Reading a nanobody interface on a DUF4440 protein

The target is a DUF4440 domain-containing protein from Alphaproteobacteria, possibly a single domain of it.

Target sequence: MNNHDAKELLRVYEQYMACFLANDMDGINSLVTFPITYIADGQAKQLYSFPITPKEMMESKAWDTTIDVQTHVHGVNSSKGHIVSSGTRIRKDQSIIEKYTAFYAFTKTNNCWKMFAISDVILDLQVS

The binder is a nanobody with this starting sequence: EVQLVESGGGLVQAGGSLRLSCVASGITLEGGILAWYRQPPGNERDWVATIYEEIIYYADSVKGRFTVSRDNAKNTLYLQMNSLEPEDTATYYCWDFRNNIWGQGTLVTVSS

Co-folded model of the target and the binder:
Amino acid sequence: MNNHDAKELLRVYEQYMACFLANDMDGINSLVTFPITYIADGQAKQLYSFPITPKEMMESKAWDTTIDVQTHVHGVNSSKGHIVSSGTRIRKDQSIIEKYTAFYAFTKTNNCWKMFAISDVILDLQVS
Amino acid sequence: EVQLVESGGGLVQAGGSLRLSCVASGITLEGGILAWYRQPPGNERDWVATIYEEIIYYADSVKGRFTVSRDNAKNTLYLQMNSLEPEDTATYYCWDFRNNIWGQGTLVTVSS
Repeated sequence: MNNHDAKELLRVYEQYMACFLANDMDGINSLVTFPITYIADGQAKQLYSFPITPKEMMESKAWDTTIDVQTHVHGVNSSKGHIVSSGTRIRKDQSIIEKYTAFYAFTKTNNCWKMFAISDVILDLQVS
Repeated sequence: EVQLVESGGGLVQAGGSLRLSCVASGITLEGGILAWYRQPPGNERDWVATIYEEIIYYADSVKGRFTVSRDNAKNTLYLQMNSLEPEDTATYYCWDFRNNIWGQGTLVTVSS
């Protein structure tokens, strides 16, 4: 794994998260190549808008912020890279909405890393 | 040990100013995603501002009145609060995203 490419990709992912946490859709869109492939429910859909938005999350789930985020680069070279990230979404009262994991595919075009595919999994909250 | 410690809170008249500090130990704030939150008495915690690199975001309610800055040499995040209103009364917290660490908070009371 190329350490330089991995560090660049992690910085781009962290930029994406900063935009997401601040509800900055212009910032998010600047890090994406559209159409983006969204992989869910056994299908791959080509979308011209980002499929997972902070606004929708705030409105539908009362999302406040995301904590306990762990991020790993799972392969990268000079033109393509993969990230898997997990986190816990919480409400303003700090109660848990959901835990998730997400796979992100990035491509480097014109010396800029951009996301072109995303697949997320909402994990079951099982009471042991 | 890793911790964030806020300071600079106090009682201030409406229209006044305060500067809050958040000093980190055990971690480096440079290059991180950092935020200020506040919790008004008897209410839920609200987002105030986020800083990442040179990019700074503010909640609509504080835009133009509050300014975030970071002093990397002092490992300190600042919140300059101007034109304070009674609605700004809250306990203010700093938060580091990468480590998911919250400070203990500093109380700001704005009297009319």

The site combines a helical face, where nonpolar Met17, Ala18, Leu21 and Ala22 lie beside Arg11, Glu14 and Gln15, with nearby strands and loops. Numbering is sequential along each chain, without an antibody scheme. Substitutions are always in the nanobody, and the residues they touch are the target's. All structures and binding changes here are computed, not measured.

Suppose someone swaps in Gly31→Glu and Ile33→Leu, both in CDR1. Gly31 grazes target Glu14, while Ile33 rests against Glu14, Met17 and Ala18. Is that an upgrade?

Result: No, a predicted downgrade, so the starting design stays. No reliable bound arrangement emerges. Glu31 may repel Glu14, or leucine may fit poorly; the pair cannot tell us which.

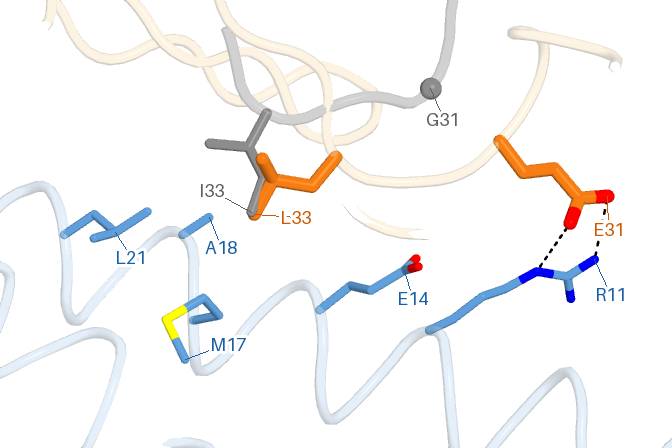
Gly31→Glu and Ile33→Leu near target Glu14, Met17 and Ala18, with old side chains gray, new ones orange and target residues blue. In every panel, a dashed line is a polar contact in that particular model; the text goes by what most predictions agree on, which may be fewer bonds.

In CDR3, Arg98 forms a salt bridge with target Glu14. Would you expect Arg98→Lys to destabilise the complex?

Result: No, the complex is predicted to be stabilised, and Lys98 is carried forward. It gives up the bridge and only brushes Val69. Binder Glu53 now meets target Arg11, while binder Tyr37 and Trp95 lose their contacts with target Thr65 and Leu21. These exchanges do not clearly explain the gain.

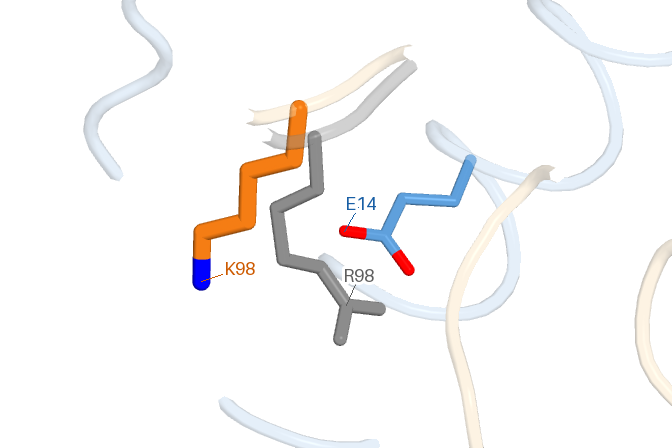
Arg98→Lys with target Glu14.

Tyr52, in CDR2, lies against target Glu14, Gln15 and Ala18 and hydrogen-bonds to the Arg11 backbone. Is the binder worse after Tyr52→Ser than the best design so far?

Result: Yes, it is predicted to bind much worse, and Tyr52 stays. Its placement becomes uncertain. Serine keeps a hydroxyl but probably cannot cover the helix as a ring does.

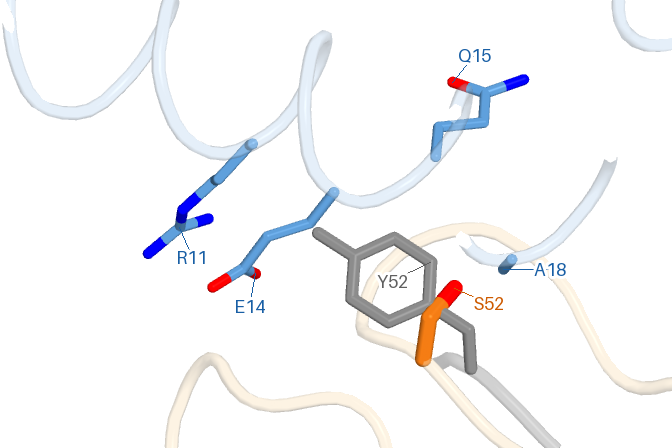
Tyr52→Ser with target Arg11, Glu14, Gln15 and Ala18.

Tyr57, also in CDR2, contacts target Ala22 and Asp24, hydrogen-bonding to the latter. Would Tyr57→Glu make the binder better?

Result: Probably not; it looks far worse in the model, with no settled pose, and is dropped. Glutamate removes the aromatic surface and likely brings a negative charge near Asp24.

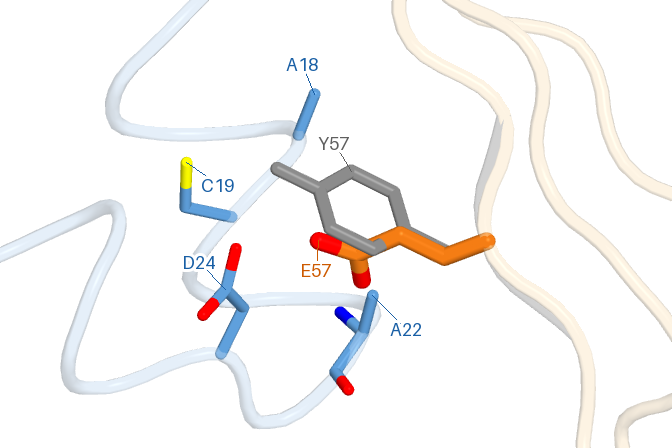
Tyr57→Glu, overlaid on the earlier pose, with target Ala22 and Asp24.

Asn100, in CDR3, sits against target Ile67. What is the binding verdict on Asn100→Gly?

Result: Unfavorable, with much weaker predicted binding, so Asn100 remains. The complex is poorly defined. Glycine has no side chain to offer Ile67 and may also loosen the loop.

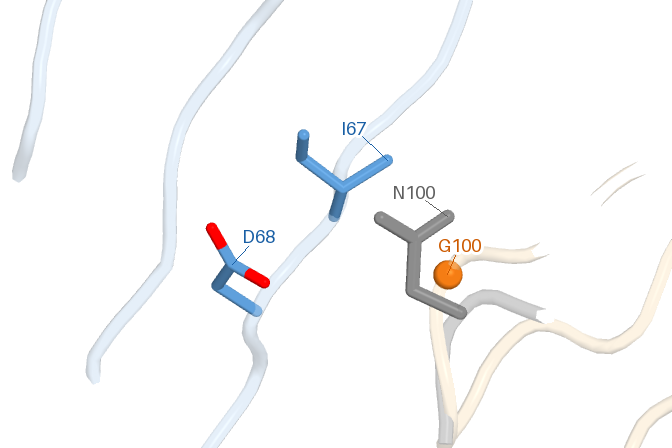
Asn100→Gly with target Ile67 and Asp68.

Phe97, in CDR3, covers the hydrophobic patch formed by target Met17, Leu21 and Val69. How would you characterise the impact of Phe97→Ile on the bound state?

Result: The modelled bound state is strongly destabilised, and Phe97 is kept. No dependable pose appears. Isoleucine is hydrophobic too, so the patch seems to need the reach or flat shape of phenylalanine.

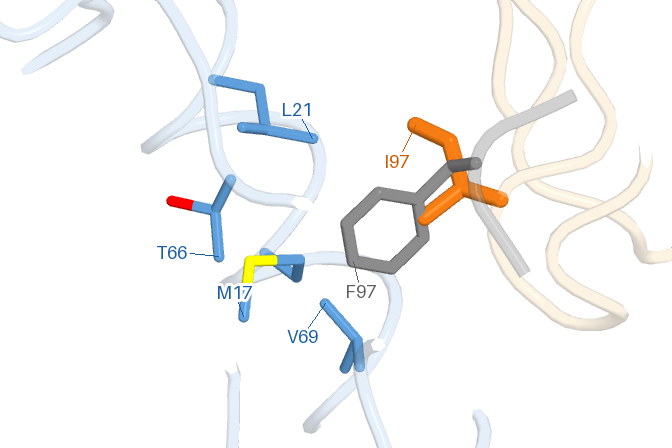
Phe97→Ile with target Met17, Leu21 and Val69.

Suppose Tyr52→Glu replaces the ring lying on target Glu14, Gln15 and Ala18. Is that an upgrade?

Result: No, a large predicted downgrade, and it is discarded. The model cannot place the binder reliably. Losing the ring may be enough, and repulsion from Glu14 could add to the cost.

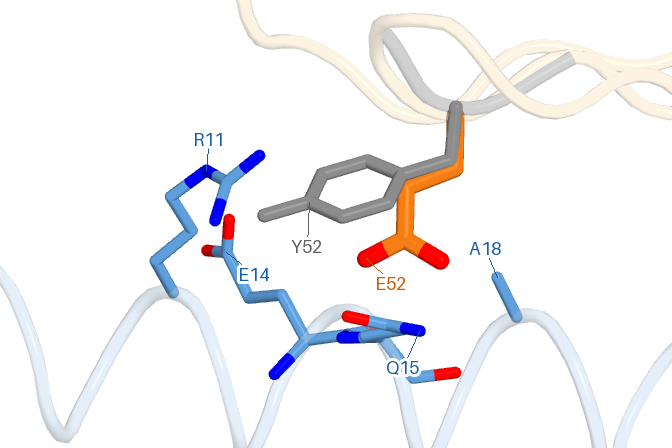
Tyr52→Glu, overlaid on the earlier pose, with target Arg11, Glu14, Gln15 and Ala18.

Would you expect Asn100→Tyr, enlarging the side chain that meets target Ile67, to destabilise the complex?

Result: Yes, it is predicted to be greatly destabilised, and asparagine stays. The pose is again uncertain. With glycine also faring badly, this position may need a side chain of modest size.

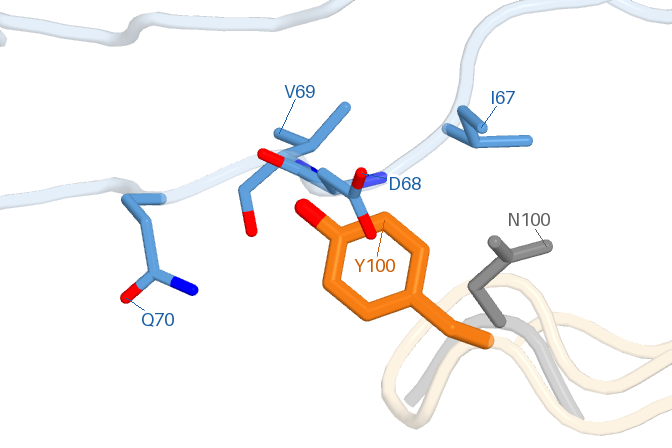
Asn100→Tyr, overlaid on the earlier pose, with target Ile67, Asp68, Val69 and Gln70.

Phe97→Glu puts an acid in place of the ring on target Met17, Leu21 and Val69. Is this binder worse than the best design so far?

Result: Yes, far worse by prediction, and it is set aside. No convincing complex forms. Burying a carboxylate among nonpolar groups would strip away its water with little in return.

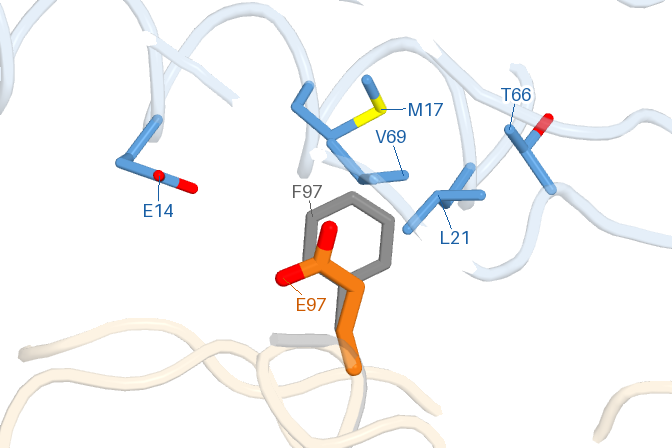
Phe97→Glu with target Met17, Leu21 and Val69.

Would Tyr52→His, exchanging the ring on target Glu14, Gln15 and Ala18 for a smaller one, make the binder better?

Result: Probably not; predicted binding looks about unchanged, so tyrosine stays. His52 touches the same three residues and hydrogen-bonds to Gln15 instead of the Arg11 backbone. A flat ring seems to matter more than that particular bond.

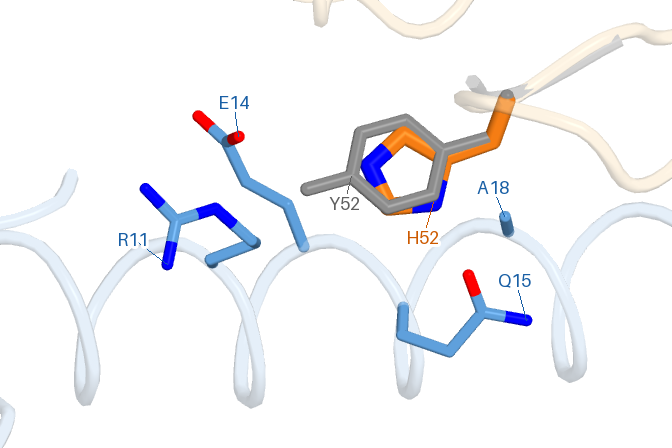
Tyr52→His with target Arg11, Glu14, Gln15 and Ala18.

Tyr57 still touches target Ala22 and hydrogen-bonds to Asp24. What is the binding verdict on Tyr57→Trp?

Result: Favorable, with much stronger predicted binding, and Trp57 joins Lys98 in the best design so far. It keeps those contacts and adds Ala18 and Cys19. Small target side chains plausibly leave room for the broad indole, whose NH can still donate a hydrogen bond.

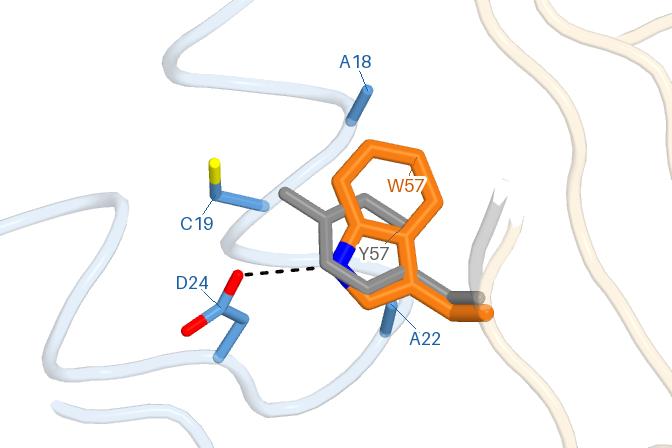
Tyr57→Trp with target Ala18, Cys19, Ala22 and Asp24.

Tyr52 retains its contacts along the target helix and now also hydrogen-bonds to Glu14. How would you characterise the impact of Tyr52→Asn?

Result: The bound state is predicted to be strongly destabilised, and the substitution is dropped. No clear pose survives. Asparagine can form hydrogen bonds but, like serine and glutamate, lacks the ring this surface appears to favor.

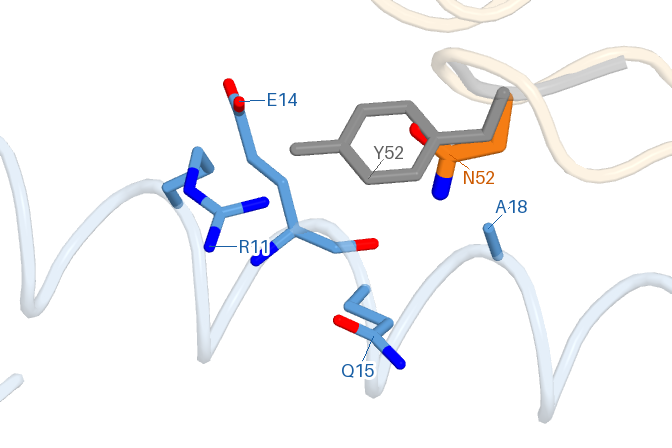
Tyr52→Asn, overlaid on the earlier pose, with target Arg11, Glu14, Gln15 and Ala18.

Suppose someone combines Ile33→Glu and Phe97→Trp. Ile33 now touches target Met17 and Ala18, and Phe97 covers Met17, Leu21 and Val69. Is that an upgrade?

Result: No, a large predicted downgrade, and neither is kept. The binder's position is unresolved. Charge against the nonpolar helix face or crowding by tryptophan could be responsible, but neither is tested alone.

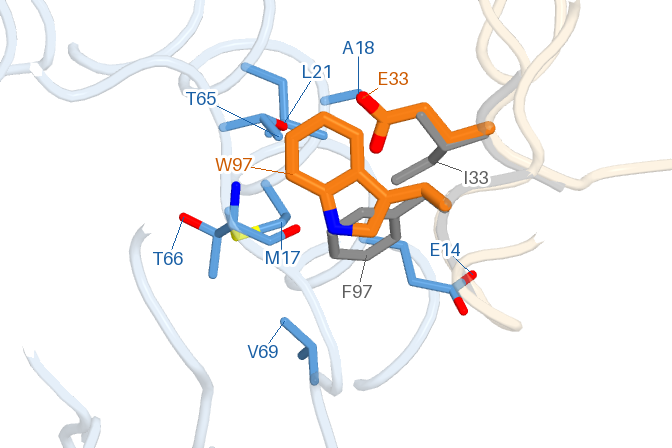
Ile33→Glu and Phe97→Trp, overlaid on the earlier pose, with target Met17, Ala18, Leu21 and Val69.

Would you expect Ile33→Gly with Asn100→Asp to destabilise the complex? The old side chains meet target Met17 and Ala18, and target Ile67, respectively.

Result: Yes, the model has it greatly destabilised, without a trustworthy pose, and both are discarded. Glycine removes hydrophobic bulk, and aspartate may repel target Asp68; their shares cannot be separated.

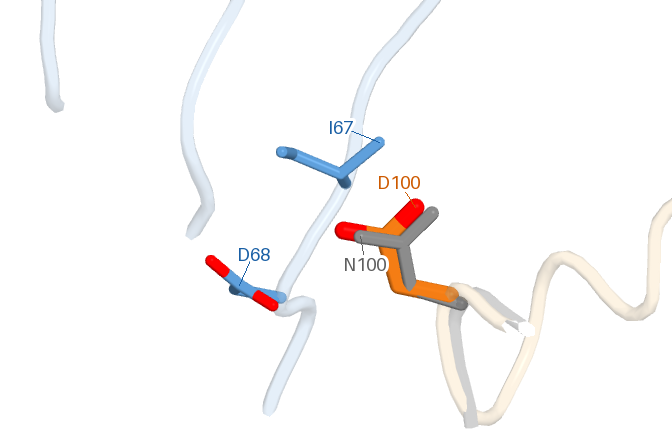
Asn100→Asp, overlaid on the earlier pose, with target Ile67 and Asp68.

Ile33→Val trims one carbon from the side chain on target Met17 and Ala18. Is this binder worse than the best design so far?

Result: Yes, it is predicted to bind much worse, so Ile33 stays. Valine keeps Ala18 but no longer reaches Met17. That suggests a close fit matters here, though one lost contact may not explain so large a drop.

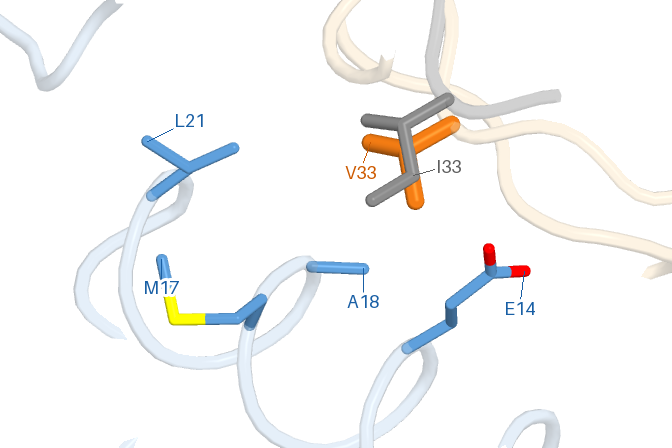
Ile33→Val with target Met17 and Ala18.

In CDR2, Tyr52 lies on target Glu14, Gln15 and Ala18, hydrogen-bonding to Glu14 and the Arg11 backbone, while Ile55 just skims Gln15. Would Tyr52→Phe with Ile55→Ser make the binder better?

Result: Probably, yes; predicted binding improves and both are carried forward. Phe52 keeps the ring contacts without the hydrogen bonds, and Ser55 gains a hydrogen bond to Gln15. The hydroxyl at 52 seems dispensable, but neither substitution can take sole credit.

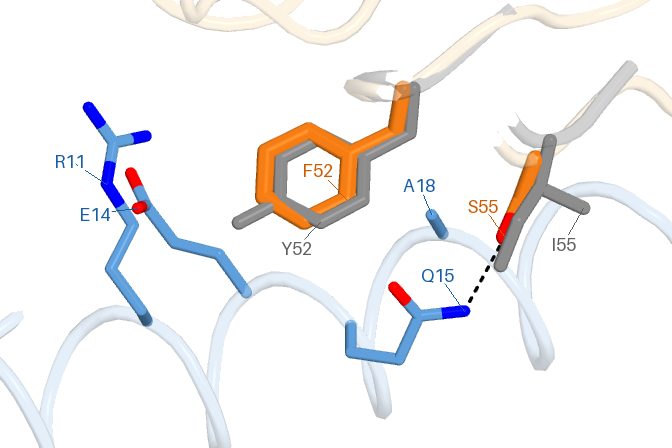
Tyr52→Phe and Ile55→Ser with target Arg11, Glu14, Gln15 and Ala18.

The best design overall carries Tyr52→Phe, Ile55→Ser, Tyr57→Trp and Arg98→Lys. It has a confidently modelled interface and is predicted to bind far better than the start.

Final sequence: EVQLVESGGGLVQAGGSLRLSCVASGITLEGGILAWYRQPPGNERDWVATIFEESIWYADSVKGRFTVSRDNAKNTLYLQMNSLEPEDTATYYCWDFKNNIWGQGTLVTVSS

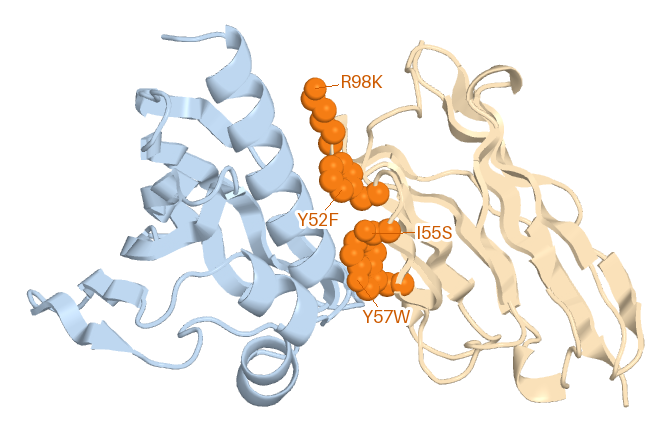
The final complex, target pale blue and binder pale orange, with side chains that differ from the start as orange spheres.

What does this target want? The predictions favor rings at three binder positions: 52 over target Glu14, Gln15 and Ala18; tryptophan at 57 across Ala18, Cys19, Ala22 and Asp24; and phenylalanine at 97 on Met17, Leu21 and Val69. They also favor isoleucine at 33, although it touches only Ala18 in the final model, asparagine at 100 against Ile67, and lysine over arginine at 98. Around this core, binder Ser55 hydrogen-bonds to target Gln15, and binder Glu53 and Asp46 form salt bridges with target Arg11 and Lys92. The predictions argue against replacing the rings with acids or smaller nonaromatic side chains, shortening Ile33, and putting glycine or tyrosine at 100.